# Nanobody substitutions against an actinomycete carrier domain-containing protein

Target, a carrier domain-containing protein from Actinomycetes (possibly a single domain of it): MDANFPAVLQPFLKYAGGQEITGESRLRDLGLDSMQSIQLLFAVEDAYHVSLPDELLTDDTFATVGSLWAAIESVRPAAQEAS

Starting nanobody: EVQLVESGGGLVQPGGSLRLSCAASGRLSEFMVLAWYRQAPGKGRELVAGIVGEGLQVYADSVKGRFTISRDNAKNTLYLQMNSLRPEDTAVYYCAAARSFRGRPPFGGLGSMDYWGQGTLVTVSS

Co-folded model of the target and the binder:
């Protein structure tokens, strides 16, 4: 997970202040509501220059910090170069 | 041209349930955004519920926990299950769809939708 990823998410997470954000952190427990999920989507797509395909736009993808990062990583060109 | 046709509206008592359906003439799976809106008498049209992409669901606070949006791609139909209905839910309900939301929030305004149904009236009254 990119070290800056928690900072990209934090404006959309009401309860994230003073807590460590990990890949297991649940986005709704950190204060993300359903409408903020859309704004967060745009923010991460802009920050990482990706476009998530329709099949990744699901409630499961937005369940945790780790699940969202995994979706971003799966579409990033840099992740494809390691093989 | 895509056509959206709502059905399932009617008169129901408070506390009752209705299920709205929206049949699409095009393939529902080709739309990035699917939504139900409603317009009460004398009020503006407001978002009720939406699906973005494959299944990222959003709900207005006023209906959260009572309404459920769903999609059946095999039947090419969008649904709105409405439970625990209240008189303030009385409105014309509209099905809406958009092929893309790139560069704009999908629910930022009525112009963000490409297609609209004709609406179905739901009246919640004793």

The site spanned the target's helical S34–F42 stretch and its acid-rich D54–F62 segment. The binder's CDR2 made backbone hydrogen bonds with target D54, L57 and D59, while CDR3 rested against target M35, I38, L41 and F42. Numbering is sequential along each chain.

All structures and binding effects were predicted, not measured. Each candidate was built from and compared with the reference, the best design so far.

## L56R + P106K

Binder L56, in CDR2, touched target S37, I38, T58 and F62 and paired backbones with L57. Binder P106, in CDR3, lay against target I38 and F42. Predicted affinity decreased sharply, and no reliable pose emerged. Long, charged side chains probably suited these largely nonpolar surfaces poorly, though neither substitution was tested alone.

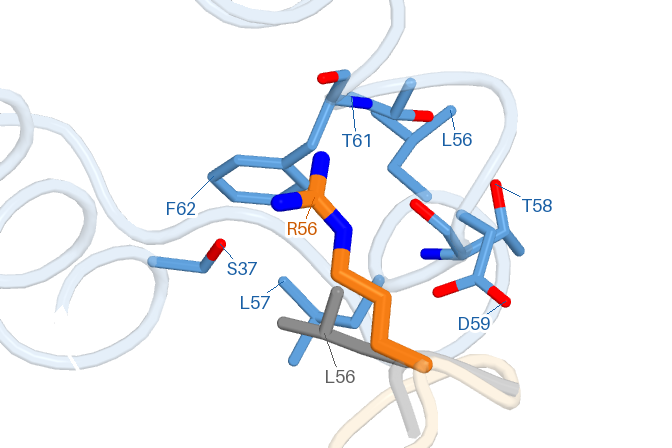
L56R overlaid on the earlier pose near target S37, T58 and F62, with the old side chain gray, the new one orange and target residues blue. Only one of the repeated predictions is pictured each time, with dashes for its possible hydrogen bonds; the text counts only contacts that most of the models share.

## Y59L

In the binder's CDR2, Y59 only grazed target S34. Leucine left predicted affinity essentially unchanged and was not kept. Its backbone hydrogen-bonded to S34, and binder R102 gained a salt bridge to target E45, without apparent net benefit.

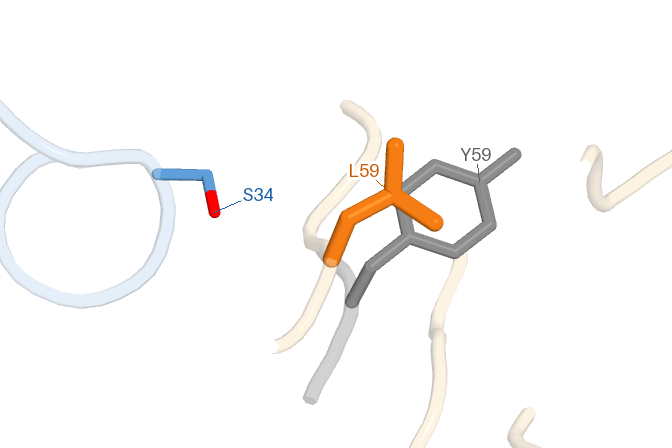
Y59L beside target S34.

## G55Y + L56N

Binder G55 and L56 both bonded to the backbone of target L57, with the leucine also contacting the patch around target F62. The modelled interaction got weaker. The candidate could not be placed with confidence; crowding at position 55 or loss of nonpolar packing at 56 may have been responsible.

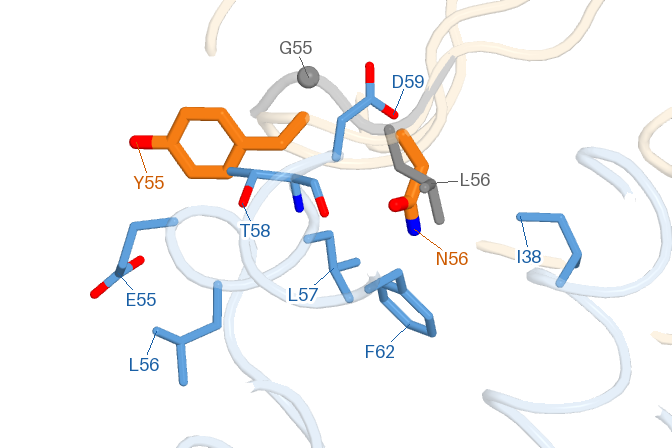
G55Y + L56N superimposed on the earlier pose, with target I38, L57, T58 and F62.

## G53M

G53 of CDR2 made only glancing contact with target D54 and L57. With methionine, predicted affinity decreased. No dependable pose was obtained, but the loop may have needed glycine's small size or backbone freedom.

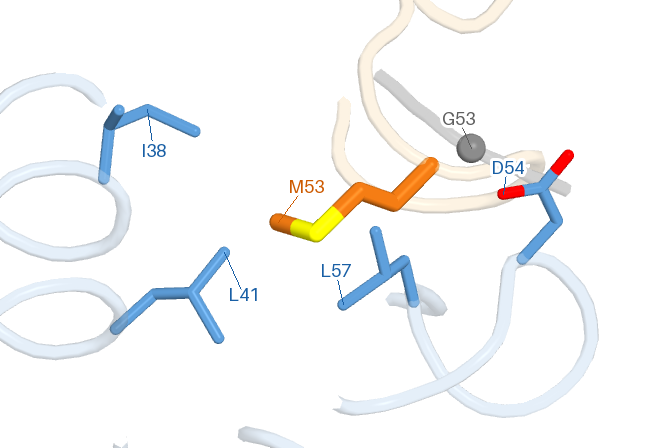
G53M laid onto the earlier pose among target I38, L41, D54 and L57.

## V52R

Binder V52, also in CDR2, sat against target I38. Arginine made the modelled interaction much weaker. The binding geometry was uncertain, though a large cation was plausibly a poor partner for isoleucine.

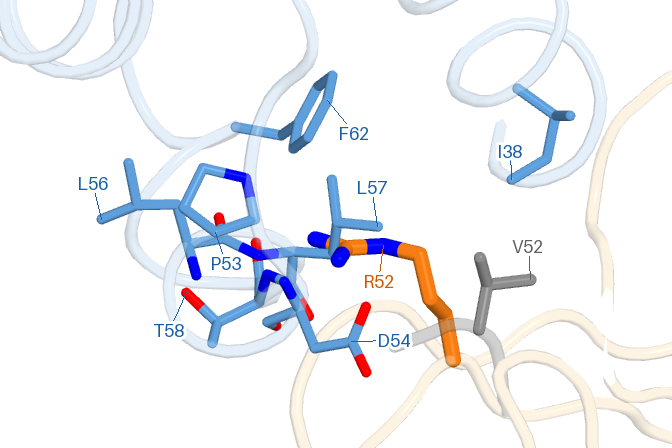
V52R overlaid on the earlier pose near target I38, D54 and L57.

## M32S

In CDR1, binder M32 leaned on target D54. Predicted affinity increased, and this candidate became the reference. S32 hydrogen-bonded to D54, suggesting that a small hydroxyl suited the carboxylate better than a greasy chain did. Binder R102 also gained a salt bridge to target E45 and a hydrogen bond to the target L52 backbone, while binder F107 lost its packing against target M35.

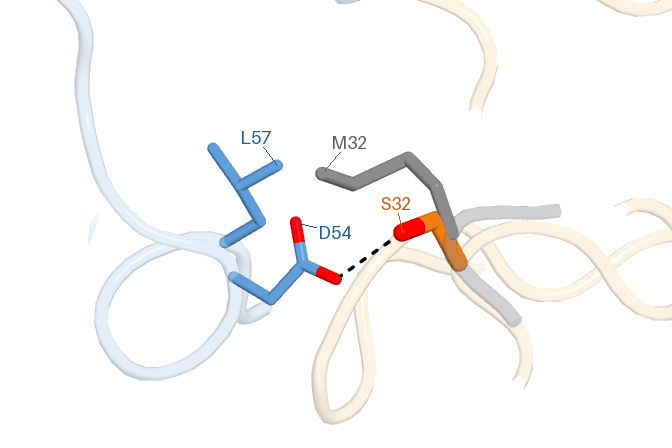
M32S beside target D54 and L57.

## E54H

Binder E54, in CDR2, paired backbones with target D54 and L57 and touched E55 and T58. The modelled interaction was about as strong with histidine, so glutamate stayed. H54 kept both backbone bonds and lay against target D54 and E55, suggesting that the main chain mattered most here.

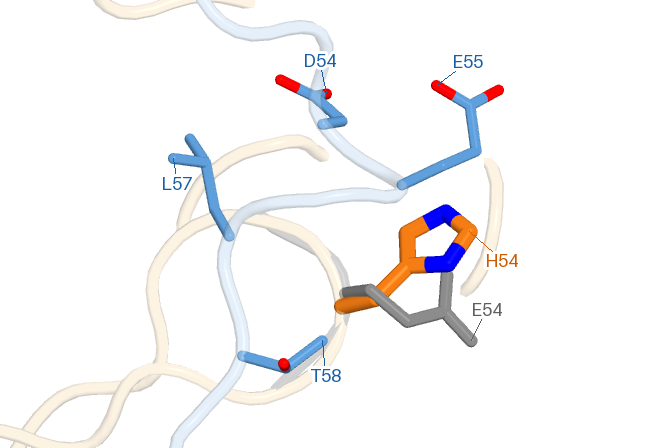
E54H with target D54, E55, L57 and T58.

## F107V

The reference's CDR3 residue F107 merely brushed target M35. Valine strengthened the modelled interaction and was carried forward alongside M32S. V107 settled against target Q39, binder R104 met target F42 and formed a salt bridge with D46, and binder L110 reached target I38. Binder F101 lost contact with target L41, as did binder P106 with target I38 and F42. The smaller residue probably let CDR3 seat itself more favorably.

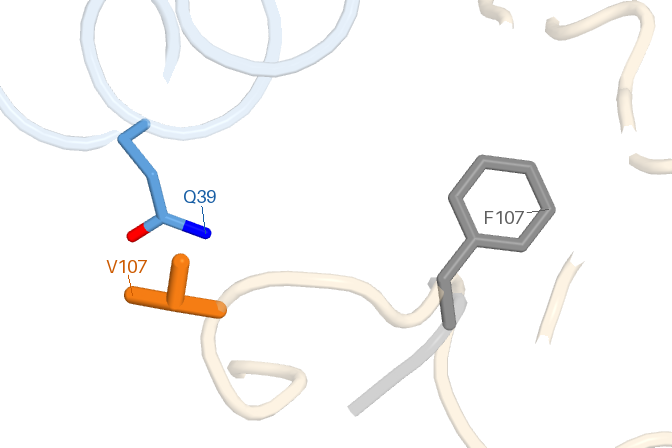
F107V beside target Q39, with the old binder laid onto the new pose.

## E54P + G108F

Binder E54 still bonded to the backbones of target D54 and L57, while G108 in CDR3 skimmed target M35. A large decrease in predicted affinity followed. P54 touched target D54, E55 and L57 without those bonds, and F108 made little contact. Binder R104 and P105 left target F42, and the salt bridge to target D46 disappeared, although binder F101 and R102 gained contacts. Broken backbone pairing was a likely cause, but the substitutions were not separated here.

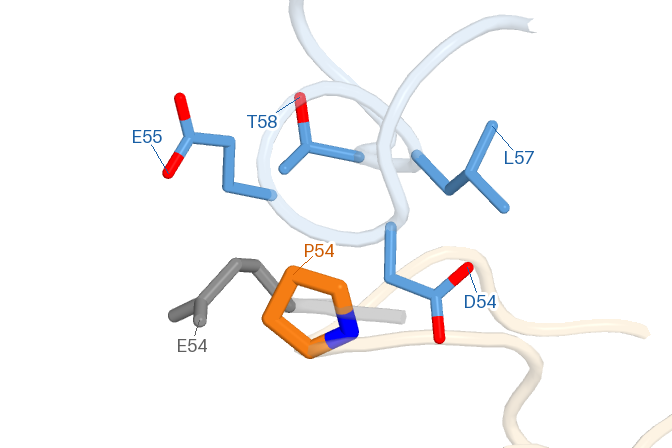
E54P among target D54, E55, L57 and T58.

## F101Y

The binder's F101, in CDR3, rested on target I38 and F42. Adding a hydroxyl weakened the modelled interaction. Y101 touched target L41, F42, E45 and L57 and hydrogen-bonded to E45 and the L52 backbone. However, it left I38, which binder L56 now touched, and binder V107 lost target Q39. Satisfying the hydroxyl may have pulled CDR3 out of place.

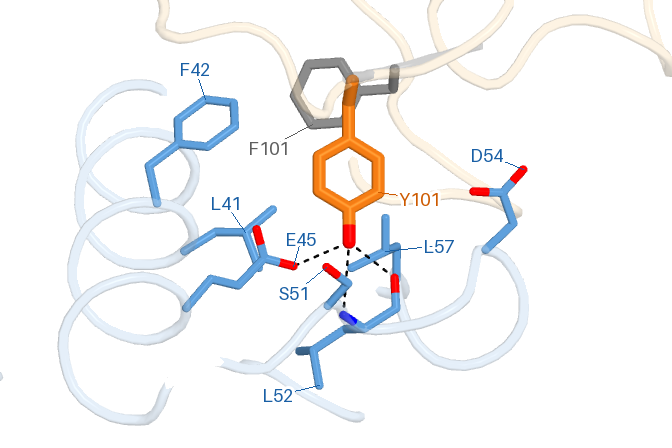
F101Y with target L41, F42, E45, L52 and L57.

## G53T

Binder G53 lay at the fringe of target D54 and L57. Predicted affinity decreased steeply with threonine. No trustworthy pose resulted; a branched side chain may have distorted CDR2 next to its backbone bonds.

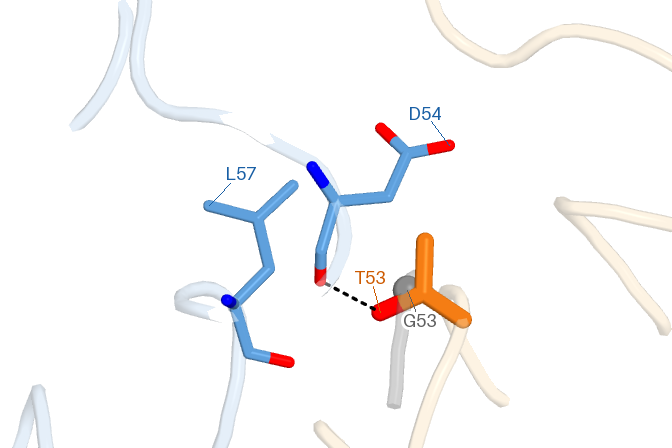
G53T near target D54 and L57.

## L56Y

In the reference, binder L56 nestled against target L57, T58 and F62 and shared a backbone bond with L57. This candidate's modelled interaction was weaker. Y56 hydrogen-bonded to target S37 and still reached F62, and binder P105 and P106 gained backbone bonds to target Q39. Yet binder positions 55 and 56 lost their backbone bonds to target L57, and position 57 its bond to target D59. The larger ring probably pried CDR2 away.

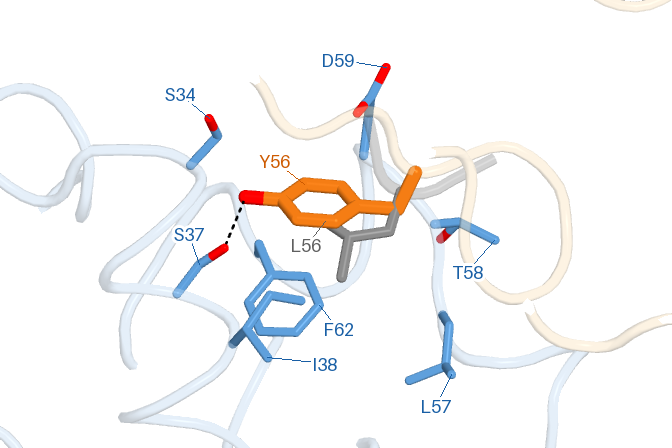
L56Y among target S37, L57, T58, D59 and F62.

## R102L

Binder R102, in CDR3, had no persistent target contact in this reference. Leucine greatly decreased predicted affinity and left the pose uncertain. The reference's contacts did not explain the loss.

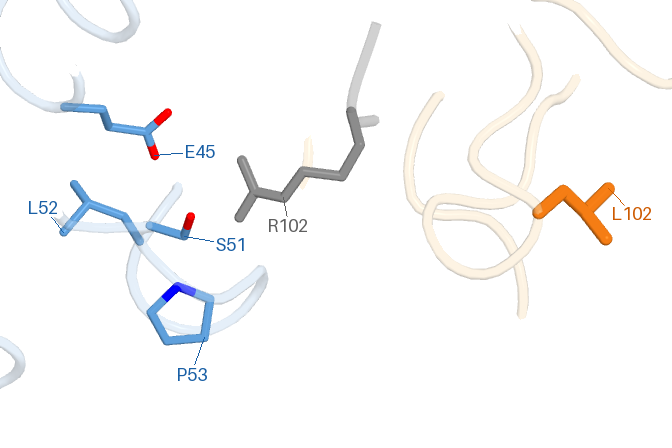
R102L placed on the earlier pose near target E45, S51, L52 and P53.

## R102V

Valine replaced the same binder arginine, which lacked a steady partner. The modelled interaction became far weaker, with no reliable placement. Both nonpolar replacements may have removed a general attraction to the acidic target, or an intermittent salt bridge like the one seen earlier with target E45.

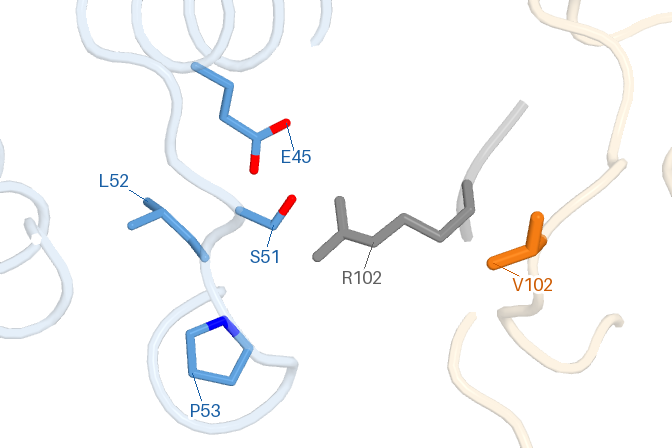
R102V overlaid on the earlier pose beside target E45, S51, L52 and P53.

## G53F

Phenylalanine replaced binder G53, which scarcely met target D54 and L57. Predicted affinity decreased by a wide margin, and the pose was unresolved. Together with the methionine and threonine results, this suggested that the loop had little tolerance for a side chain here.

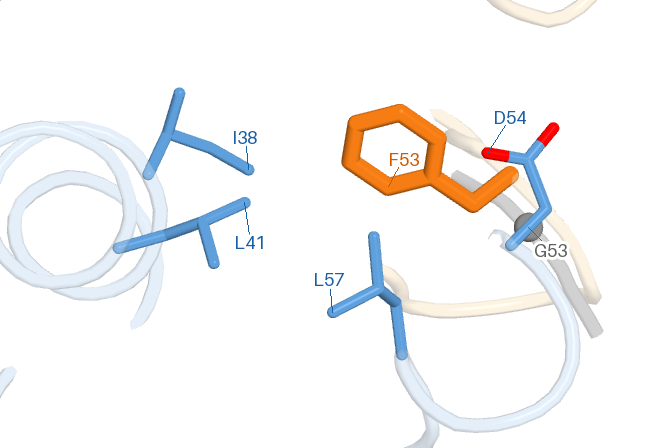
G53F with target I38, L41, D54 and L57.

## E54R + Q57T

Binder E54 touched target E55 and paired backbones with D54 and L57, while binder Q57 bonded through its backbone to target D59. The modelled interaction got stronger, and both substitutions entered the reference. R54 retained the glutamate's contacts and added target T58. T57 kept its backbone bond and added packing and another hydrogen bond to D59, while the binder P105 backbone bonded to target Q39. Charge reversal beside acidic residues, the threonine hydroxyl, or both could have helped.

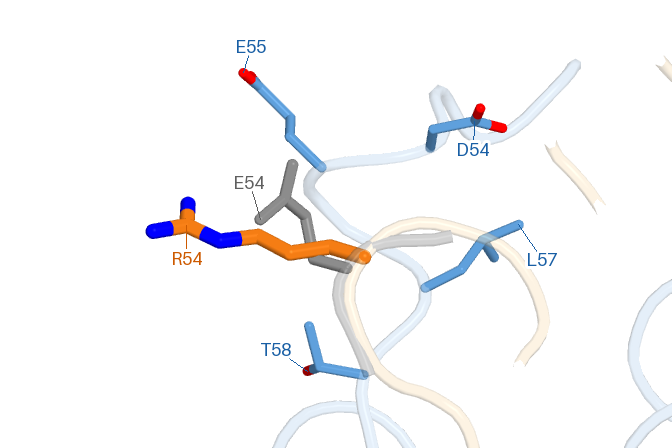
E54R beside target D54, E55, L57 and T58.

## R54P

Binder R54 bonded to the backbones of target D54 and L57 and lay along E55 and T58. Proline decreased predicted affinity drastically. P54 touched all of these residues but made neither backbone bond. Proline lacks an amide hydrogen and restricts the main chain, which probably disrupted the pairing both here and in E54P + G108F.

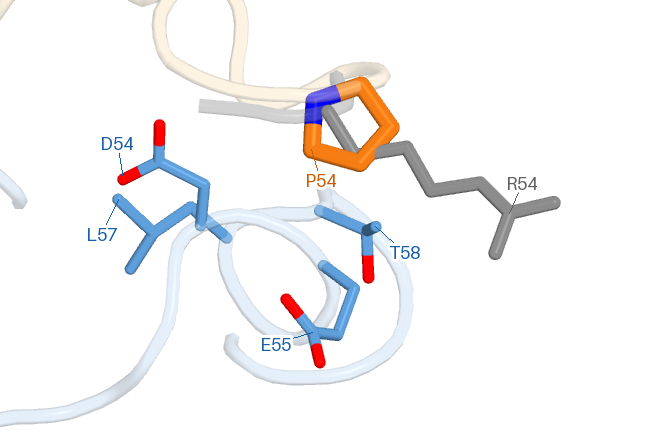
R54P with target D54, E55, L57 and T58.

## M32S + E54R + Q57T + F107V

The best design overall: EVQLVESGGGLVQPGGSLRLSCAASGRLSEFSVLAWYRQAPGKGRELVAGIVGRGLTVYADSVKGRFTISRDNAKNTLYLQMNSLRPEDTAVYYCAAARSFRGRPPVGGLGSMDYWGQGTLVTVSS

Its predicted affinity was far higher than that of the starting nanobody, and its interface was modelled with moderate confidence.

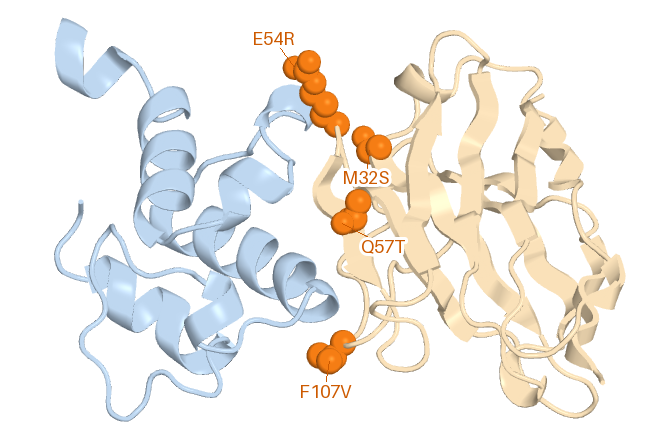
The whole final complex, with the target pale blue, the binder pale orange and side chains differing from the start as orange spheres.

The predictions favored a binder whose CDR2 backbone, at positions 54–57, bonded to target D54, L57 and D59. Around that pairing, they preferred compact, nonpolar V52 against target I38, glycine at binder position 53, and leucine at 56 against target F62. Facing the target's acidic residues, they favored the small hydroxyl of binder S32, the R54 and T57 combination, and retention of R102. Along the target's I38–D46 helix, the preferred CDR3 packed through F101, P105, a small V107 and L110, with R104 supplying a salt bridge.

The predictions disfavored proline at binder position 54, side chains at 53, arginine at 52, tyrosine at 56 or 101, and nonpolar replacements at 102. New side-chain hydrogen bonds appeared worthwhile only when CDR2 pairing and the main CDR3 packing survived.